Scientist: Which surface of the target does the binder cover?

Colleague: A helix, a neighboring strand and their adjoining loops on a Campylobacter hydrolase.

Scientist: The target sequence is: MKNIIVYIHGKGGSAQEAAHFQPLFADSDVLGFDYEARTPREAKEEFVPFFEPILKSRKSVTIVANSIGAFFAMHALQGMEIKKAYFISPIVNMQILIEKVMSQARVSEDELRDMGELDTGSGEKLSWKYLCYAREHPICWTAPTHILYGKKDGLTSFETICEFANQIKATLTVMKNGEHRFHTFFR

Our starting 65-residue minibinder is: SKKIDFLIEAQVIDKNGKETDEKVRIEVEDDDDDDDVVTINFSTLKGADDNFVILKIKKVIDLDN

Colleague: Every structure and effect here comes from a prediction model, so real binding may differ. All mutations are in the binder, which starts without a reliable pose. The best design so far is our template.

Scientist: The first candidate pairs L45I, in a loop, with I57Q, in the fourth strand. Neither position has known contacts. How well does it bind?

Colleague: Probably less well than before, according to the model. It remains unplaced, and neither mutation can be singled out.

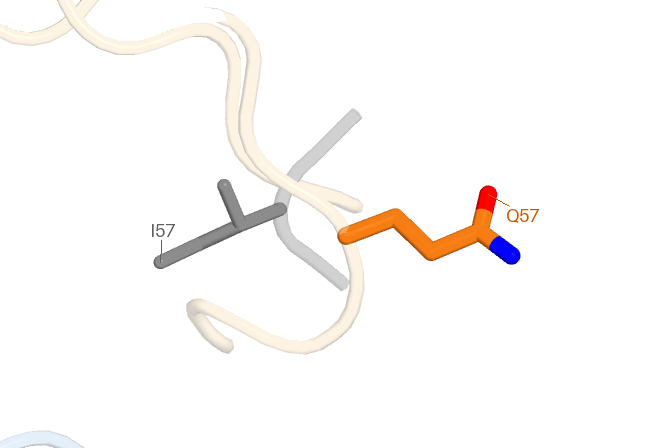
I57Q, with the old binder overlaid on the new pose and no target residue in range; close-ups show old side chains gray, new ones orange and target residues blue. The close-ups each come from a single predicted structure, whose polar contacts are dashed; some don't hold up in repeat predictions, and the text doesn't count them.

Scientist: Would D34E, at a loop aspartate with no established partner, give a firmer hold?

Colleague: No, the predicted hold is about the same. Glutamate keeps the charge and adds reach, but no dependable pose emerges.

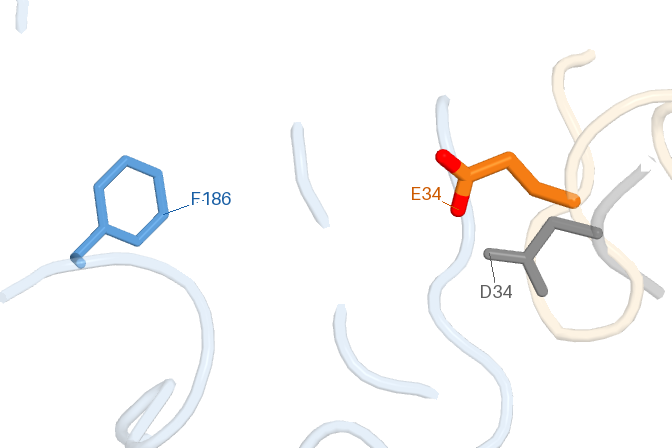
D34E with target Phe186.

Scientist: Ile54, in the fourth strand, also lacks known contacts. Is I54M likely to make the binder stickier?

Colleague: No, computed binding is essentially unchanged. The flexible methionine finds no lasting contact with the target.

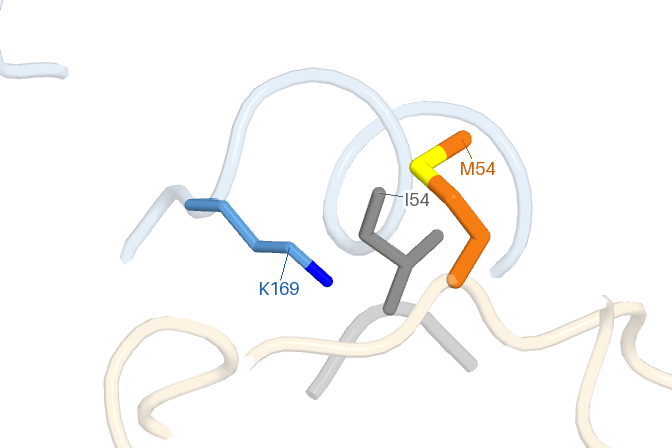
I54M with target Lys169.

Scientist: Does N41A, in the third strand, with I57T help or hurt? Neither old residue has a defined partner.

Colleague: It is predicted to hurt. One hydrogen-bonding side chain goes and a hydrophobic one turns polar, but the pose is too uncertain to explain the loss.

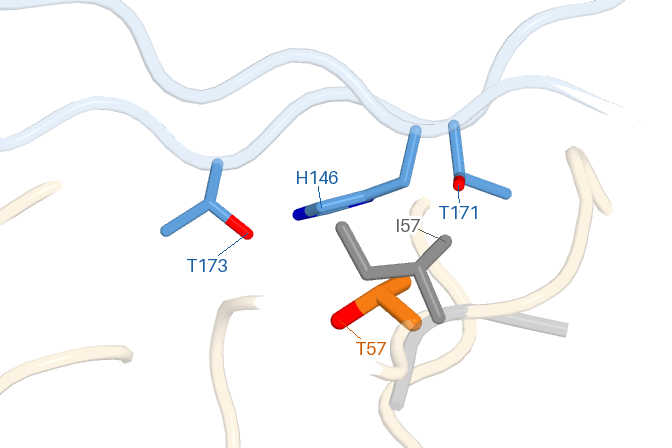
I57T, with the old binder overlaid on the new pose, near target His146, Thr171 and Thr173.

Scientist: Would L55S, at a fourth-strand leucine with no known contacts, be preferred over the template?

Colleague: No, neither is expected to bind better. Small, polar serine leaves the placement unresolved.

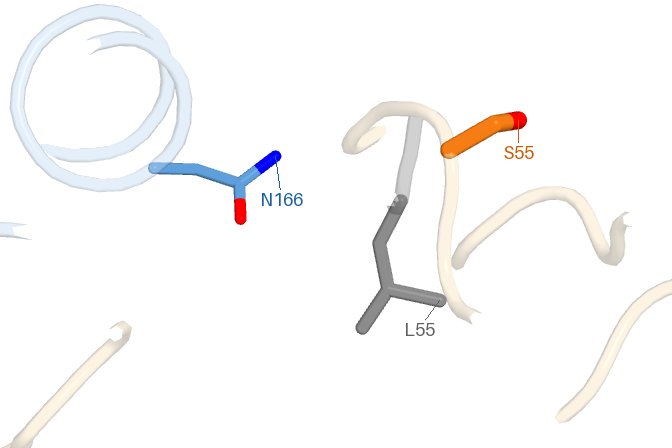
L55S with target Asn166.

Scientist: How about V38I, in the third strand, with I57R? Again, there are no established contacts.

Colleague: It is predicted to bind less well, still without a settled pose. Every polar replacement of Ile57 has accompanied a loss, though always alongside another mutation.

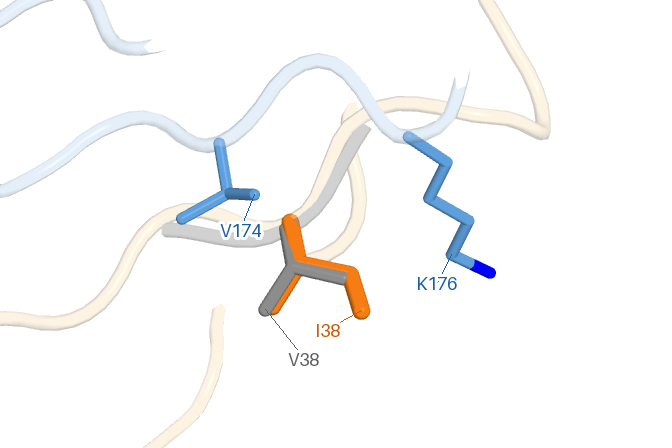
V38I with target Val174 and Lys176.

Scientist: Back to the unplaced Leu55. Would L55I hold the target more firmly?

Colleague: Yes, more firmly in the model, and it becomes the template. A credible pose appears, with Ile55 resting against target Asn166 and hydrogen-bonding to it through the backbone. Isoleucine branches near the backbone and favors strands, so it may steady this one where leucine and serine do not.

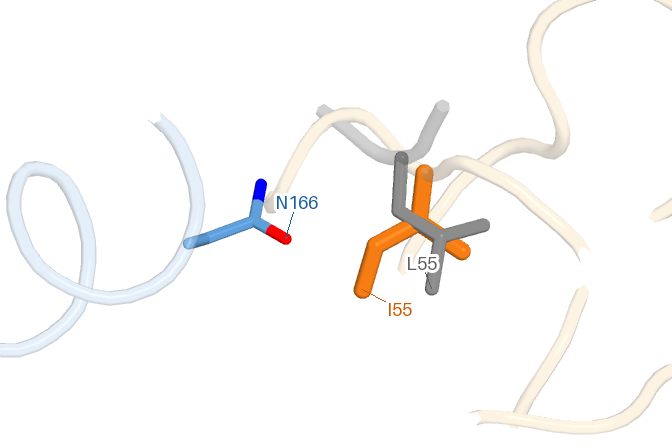
L55I with target Asn166.

Scientist: Next come F6Y, S43N and I54P. First-strand Phe6 lies against target Lys151 and Phe158, while loop Ser43 and Ile54 touch target Lys169. Stickier?

Colleague: No, it is expected to be far less sticky, and the pose becomes unreliable. Proline lacks a backbone amide hydrogen and could disrupt the strand, though its effect isn't isolated.

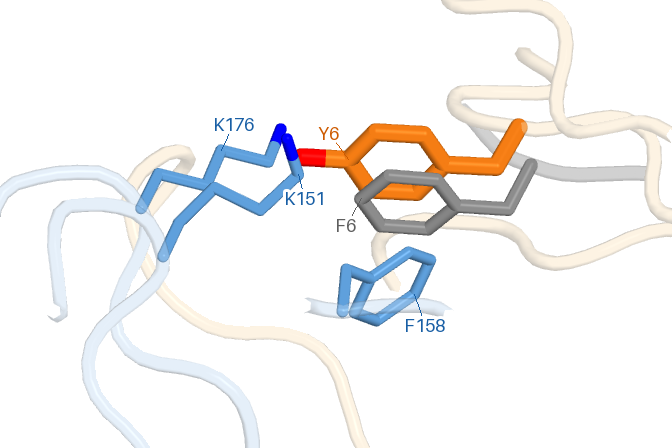
F6Y with target Lys151, Phe158 and Lys176.

Scientist: Third-strand Ile40 pairs its backbone with target Leu172, and loop Asp64 forms a salt bridge with target Lys176. Does I40N with D64E help or hurt?

Colleague: It hurts predicted binding, and no clear pose survives. Asparagine is a poorer strand former, which may loosen the pairing, but the longer acid could also contribute.

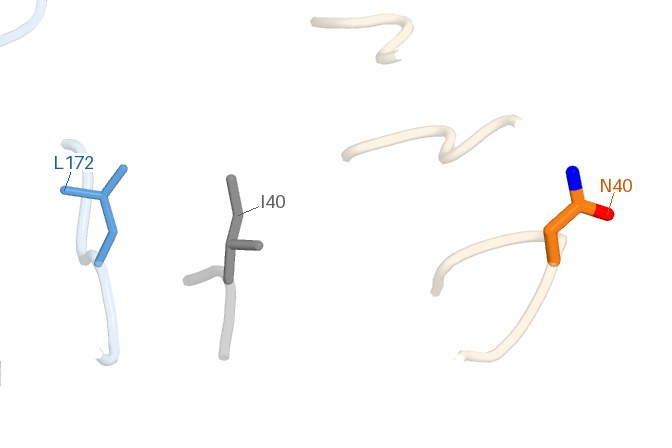
I40N, overlaid on the earlier design's pose, with target Leu172.

Scientist: Would I54D with V60I be preferred? Ile54 touches target Lys169, and fourth-strand Val60 sits on target Phe158 and Cys162.

Colleague: Yes, it is predicted to bind better and becomes the template. Asp54 makes a salt bridge with Lys169, while Ile60 keeps valine's contacts and also reaches target Glu159. Charge pairing and fuller coverage of the helix could both matter.

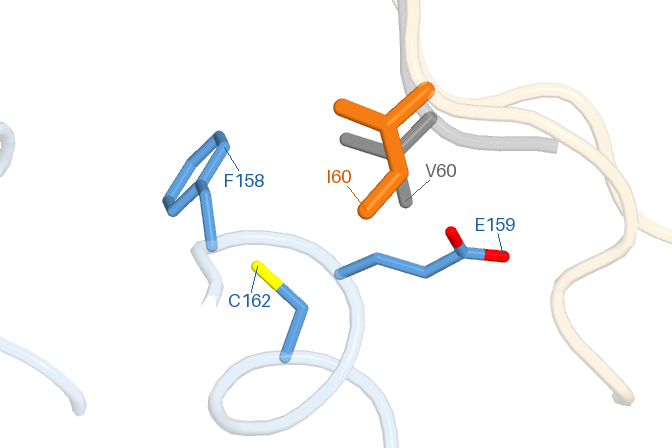
V60I with target Phe158, Glu159 and Cys162.

Scientist: Now D36T, F42E and I55L. Loop residues Asp36 and Phe42 make backbone bonds with target Lys176 and Ala170, respectively. Phe42 also nestles among target Cys162, Ala165, Asn166, Lys169 and Leu172, and Ile55 meets Asn166. How does it bind?

Colleague: Far less well in the prediction, with no trustworthy pose. A charge replaces a ring in partly hydrophobic surroundings, and the earlier gain at position 55 is reversed. Either could be costly, as could D36T.

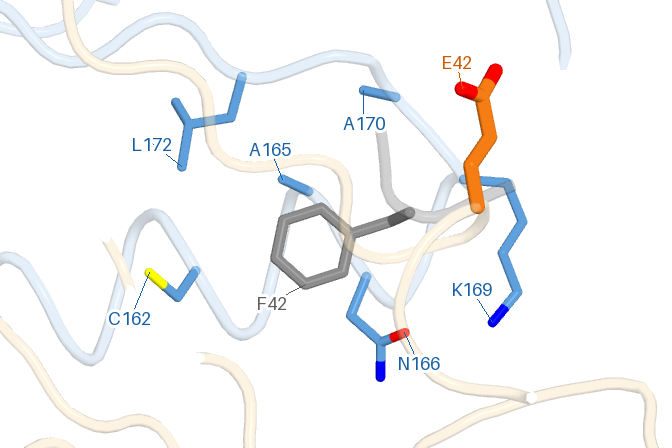
F42E, overlaid on the earlier design's pose, with target Cys162, Ala165, Asn166, Lys169, Ala170 and Leu172.

Scientist: Binder Asp54, Asp62 and Asp64 form salt bridges with target Lys169, Lys151 and Lys176, respectively. Would D54E, D62A and D64N give a firmer hold?

Colleague: No, a much weaker one is predicted, and the placement becomes uncertain. Two negative charges vanish and the third shifts outward, plausibly spoiling the match to those lysines.

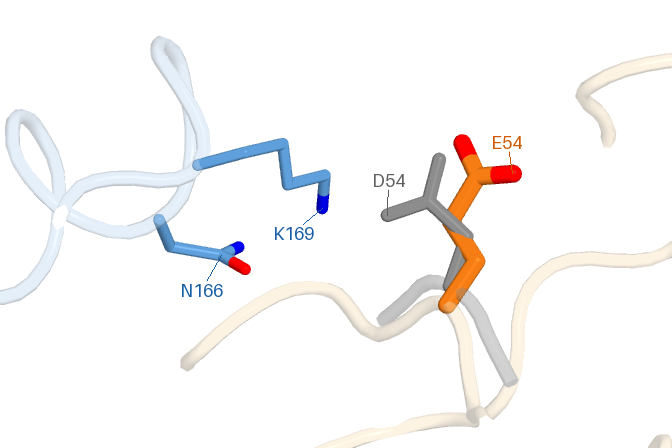
D54E, overlaid on the earlier design's pose, with target Asn166 and Lys169.

Scientist: Is F6Y with V37T likely to be stickier? Phe6 touches target Lys151 and Phe158, and third-strand Val37 touches target Met175.

Colleague: Yes, it is modelled as stickier, so both carry forward. Each adds a hydroxyl while keeping its partners. Elsewhere, binder Asn41 gains a hydrogen bond to target Thr171, and binder Asp5 stops packing against target Lys176. A small shift in fit may explain the gain, but neither mutation gets sole credit.

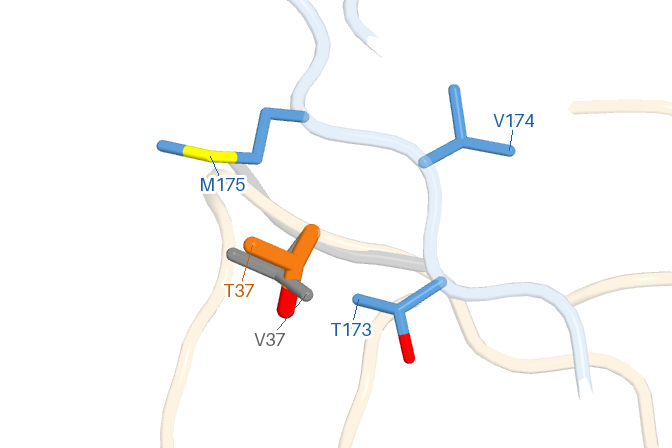
V37T with target Thr173, Val174 and Met175.

Scientist: Loop Asp30 has a salt bridge with target Lys176. Does D30R help or hurt?

Colleague: It is expected to hurt. Arginine puts a positive charge beside the lysine, so repulsion is a likely cause.

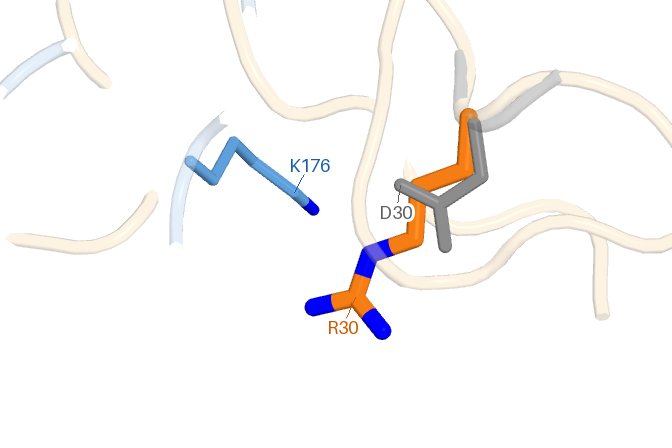
D30R with target Lys176.

Scientist: Would D5Y with Y6W be preferred? First-strand Asp5 forms a salt bridge with target Lys176, and Tyr6 lies on target Lys151 and Phe158.

Colleague: No, the template is predicted to bind better. Tyr5 touches and hydrogen-bonds to Lys176, and Trp6 keeps the same partners. Two bulkier side chains may fit awkwardly, but the contacts don't settle it.

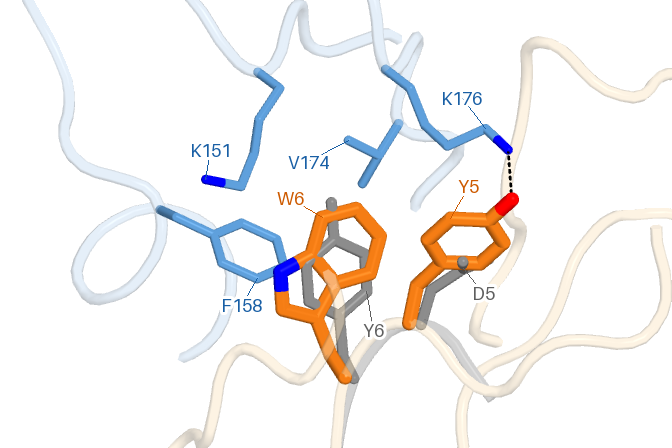
Y6W and D5Y with target Lys151, Phe158, Val174 and Lys176.

Scientist: Consider I4P, D5V and D30P. Loop Ile4 has no steady contact, while both aspartates pair with target Lys176. How well does this bind?

Colleague: It is predicted to do better than before, making it the template. None of the new residues keeps a stable target contact, and binder Asp35 loses its backbone bond to Lys176. The contacts don't explain the gain, though prolines might stiffen the loops. Those two salt bridges seem dispensable, which fits D30R suffering from repulsion.

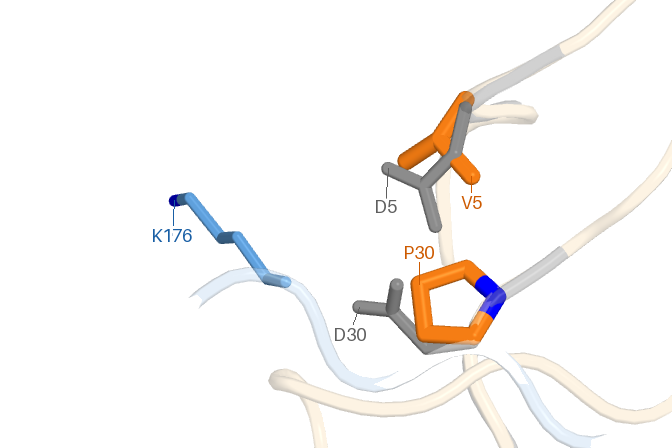
D5V and D30P with target Lys176.

Scientist: Would L45I alone give a firmer hold? Leu45 has no persistent target contact.

Colleague: Yes, the model expects a firmer hold, and it is kept. Ile45 has no steady contact either, so any effect is presumably indirect. Its earlier loss came with I57Q, on a different template.

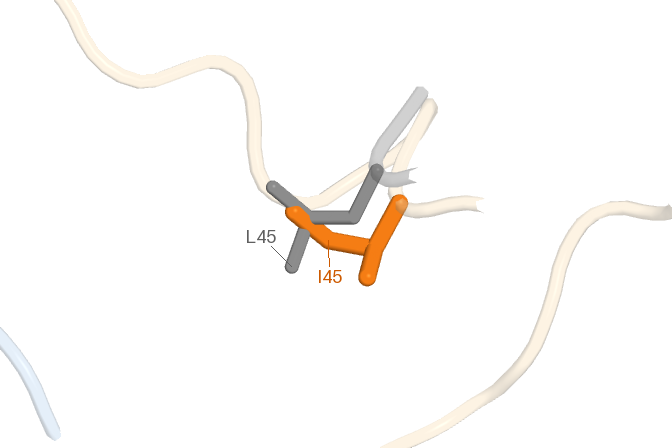
L45I, with no target residue close enough to draw.

Scientist: Which design is best overall?

Colleague: That last candidate, with I4P, D5V, F6Y, D30P, V37T, L45I, I54D, L55I and V60I. It has a confident modelled interface and is predicted to bind far better than the start: SKKPVYLIEAQVIDKNGKETDEKVRIEVEPDDDDDDTVTINFSTIKGADDNFVDIKIKKIIDLDN

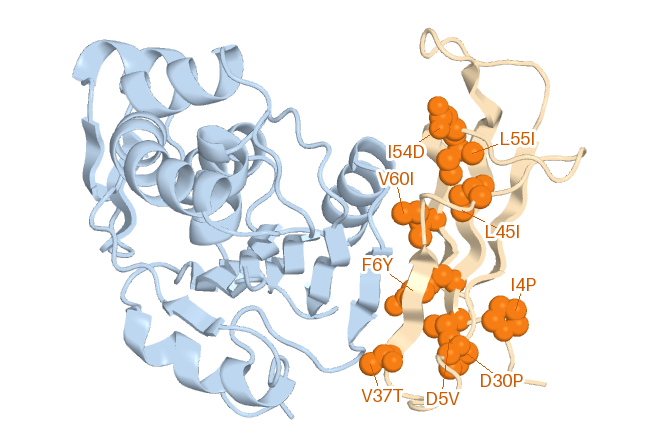
The final complex, with the target pale blue, the binder pale orange and side chains that differ from the start as orange spheres.

Scientist: So what does this target want from a binder?

Colleague: The predictions favor extending its strand through backbone bonds from binder Asp36, Val38, Ile40 and Phe42 to target Lys176, Val174, Leu172 and Ala170. Strand-friendly side chains suit that stretch, with binder Thr37 against target Met175 and Thr39 hydrogen-bonding to target Thr173.

Over the target's helix, they favor binder aromatics at 6 and 42, isoleucines at 55, 57 and 60, and an aspartate at 54 facing target Lys169. They disfavor a positive charge beside target Lys176. Less certainly, since these mutations come in groups, they discourage proline in the fourth strand, polar residues at 40, 42 or 57, extra bulk at 5 and 6, and removing the acids at 62 and 64 together.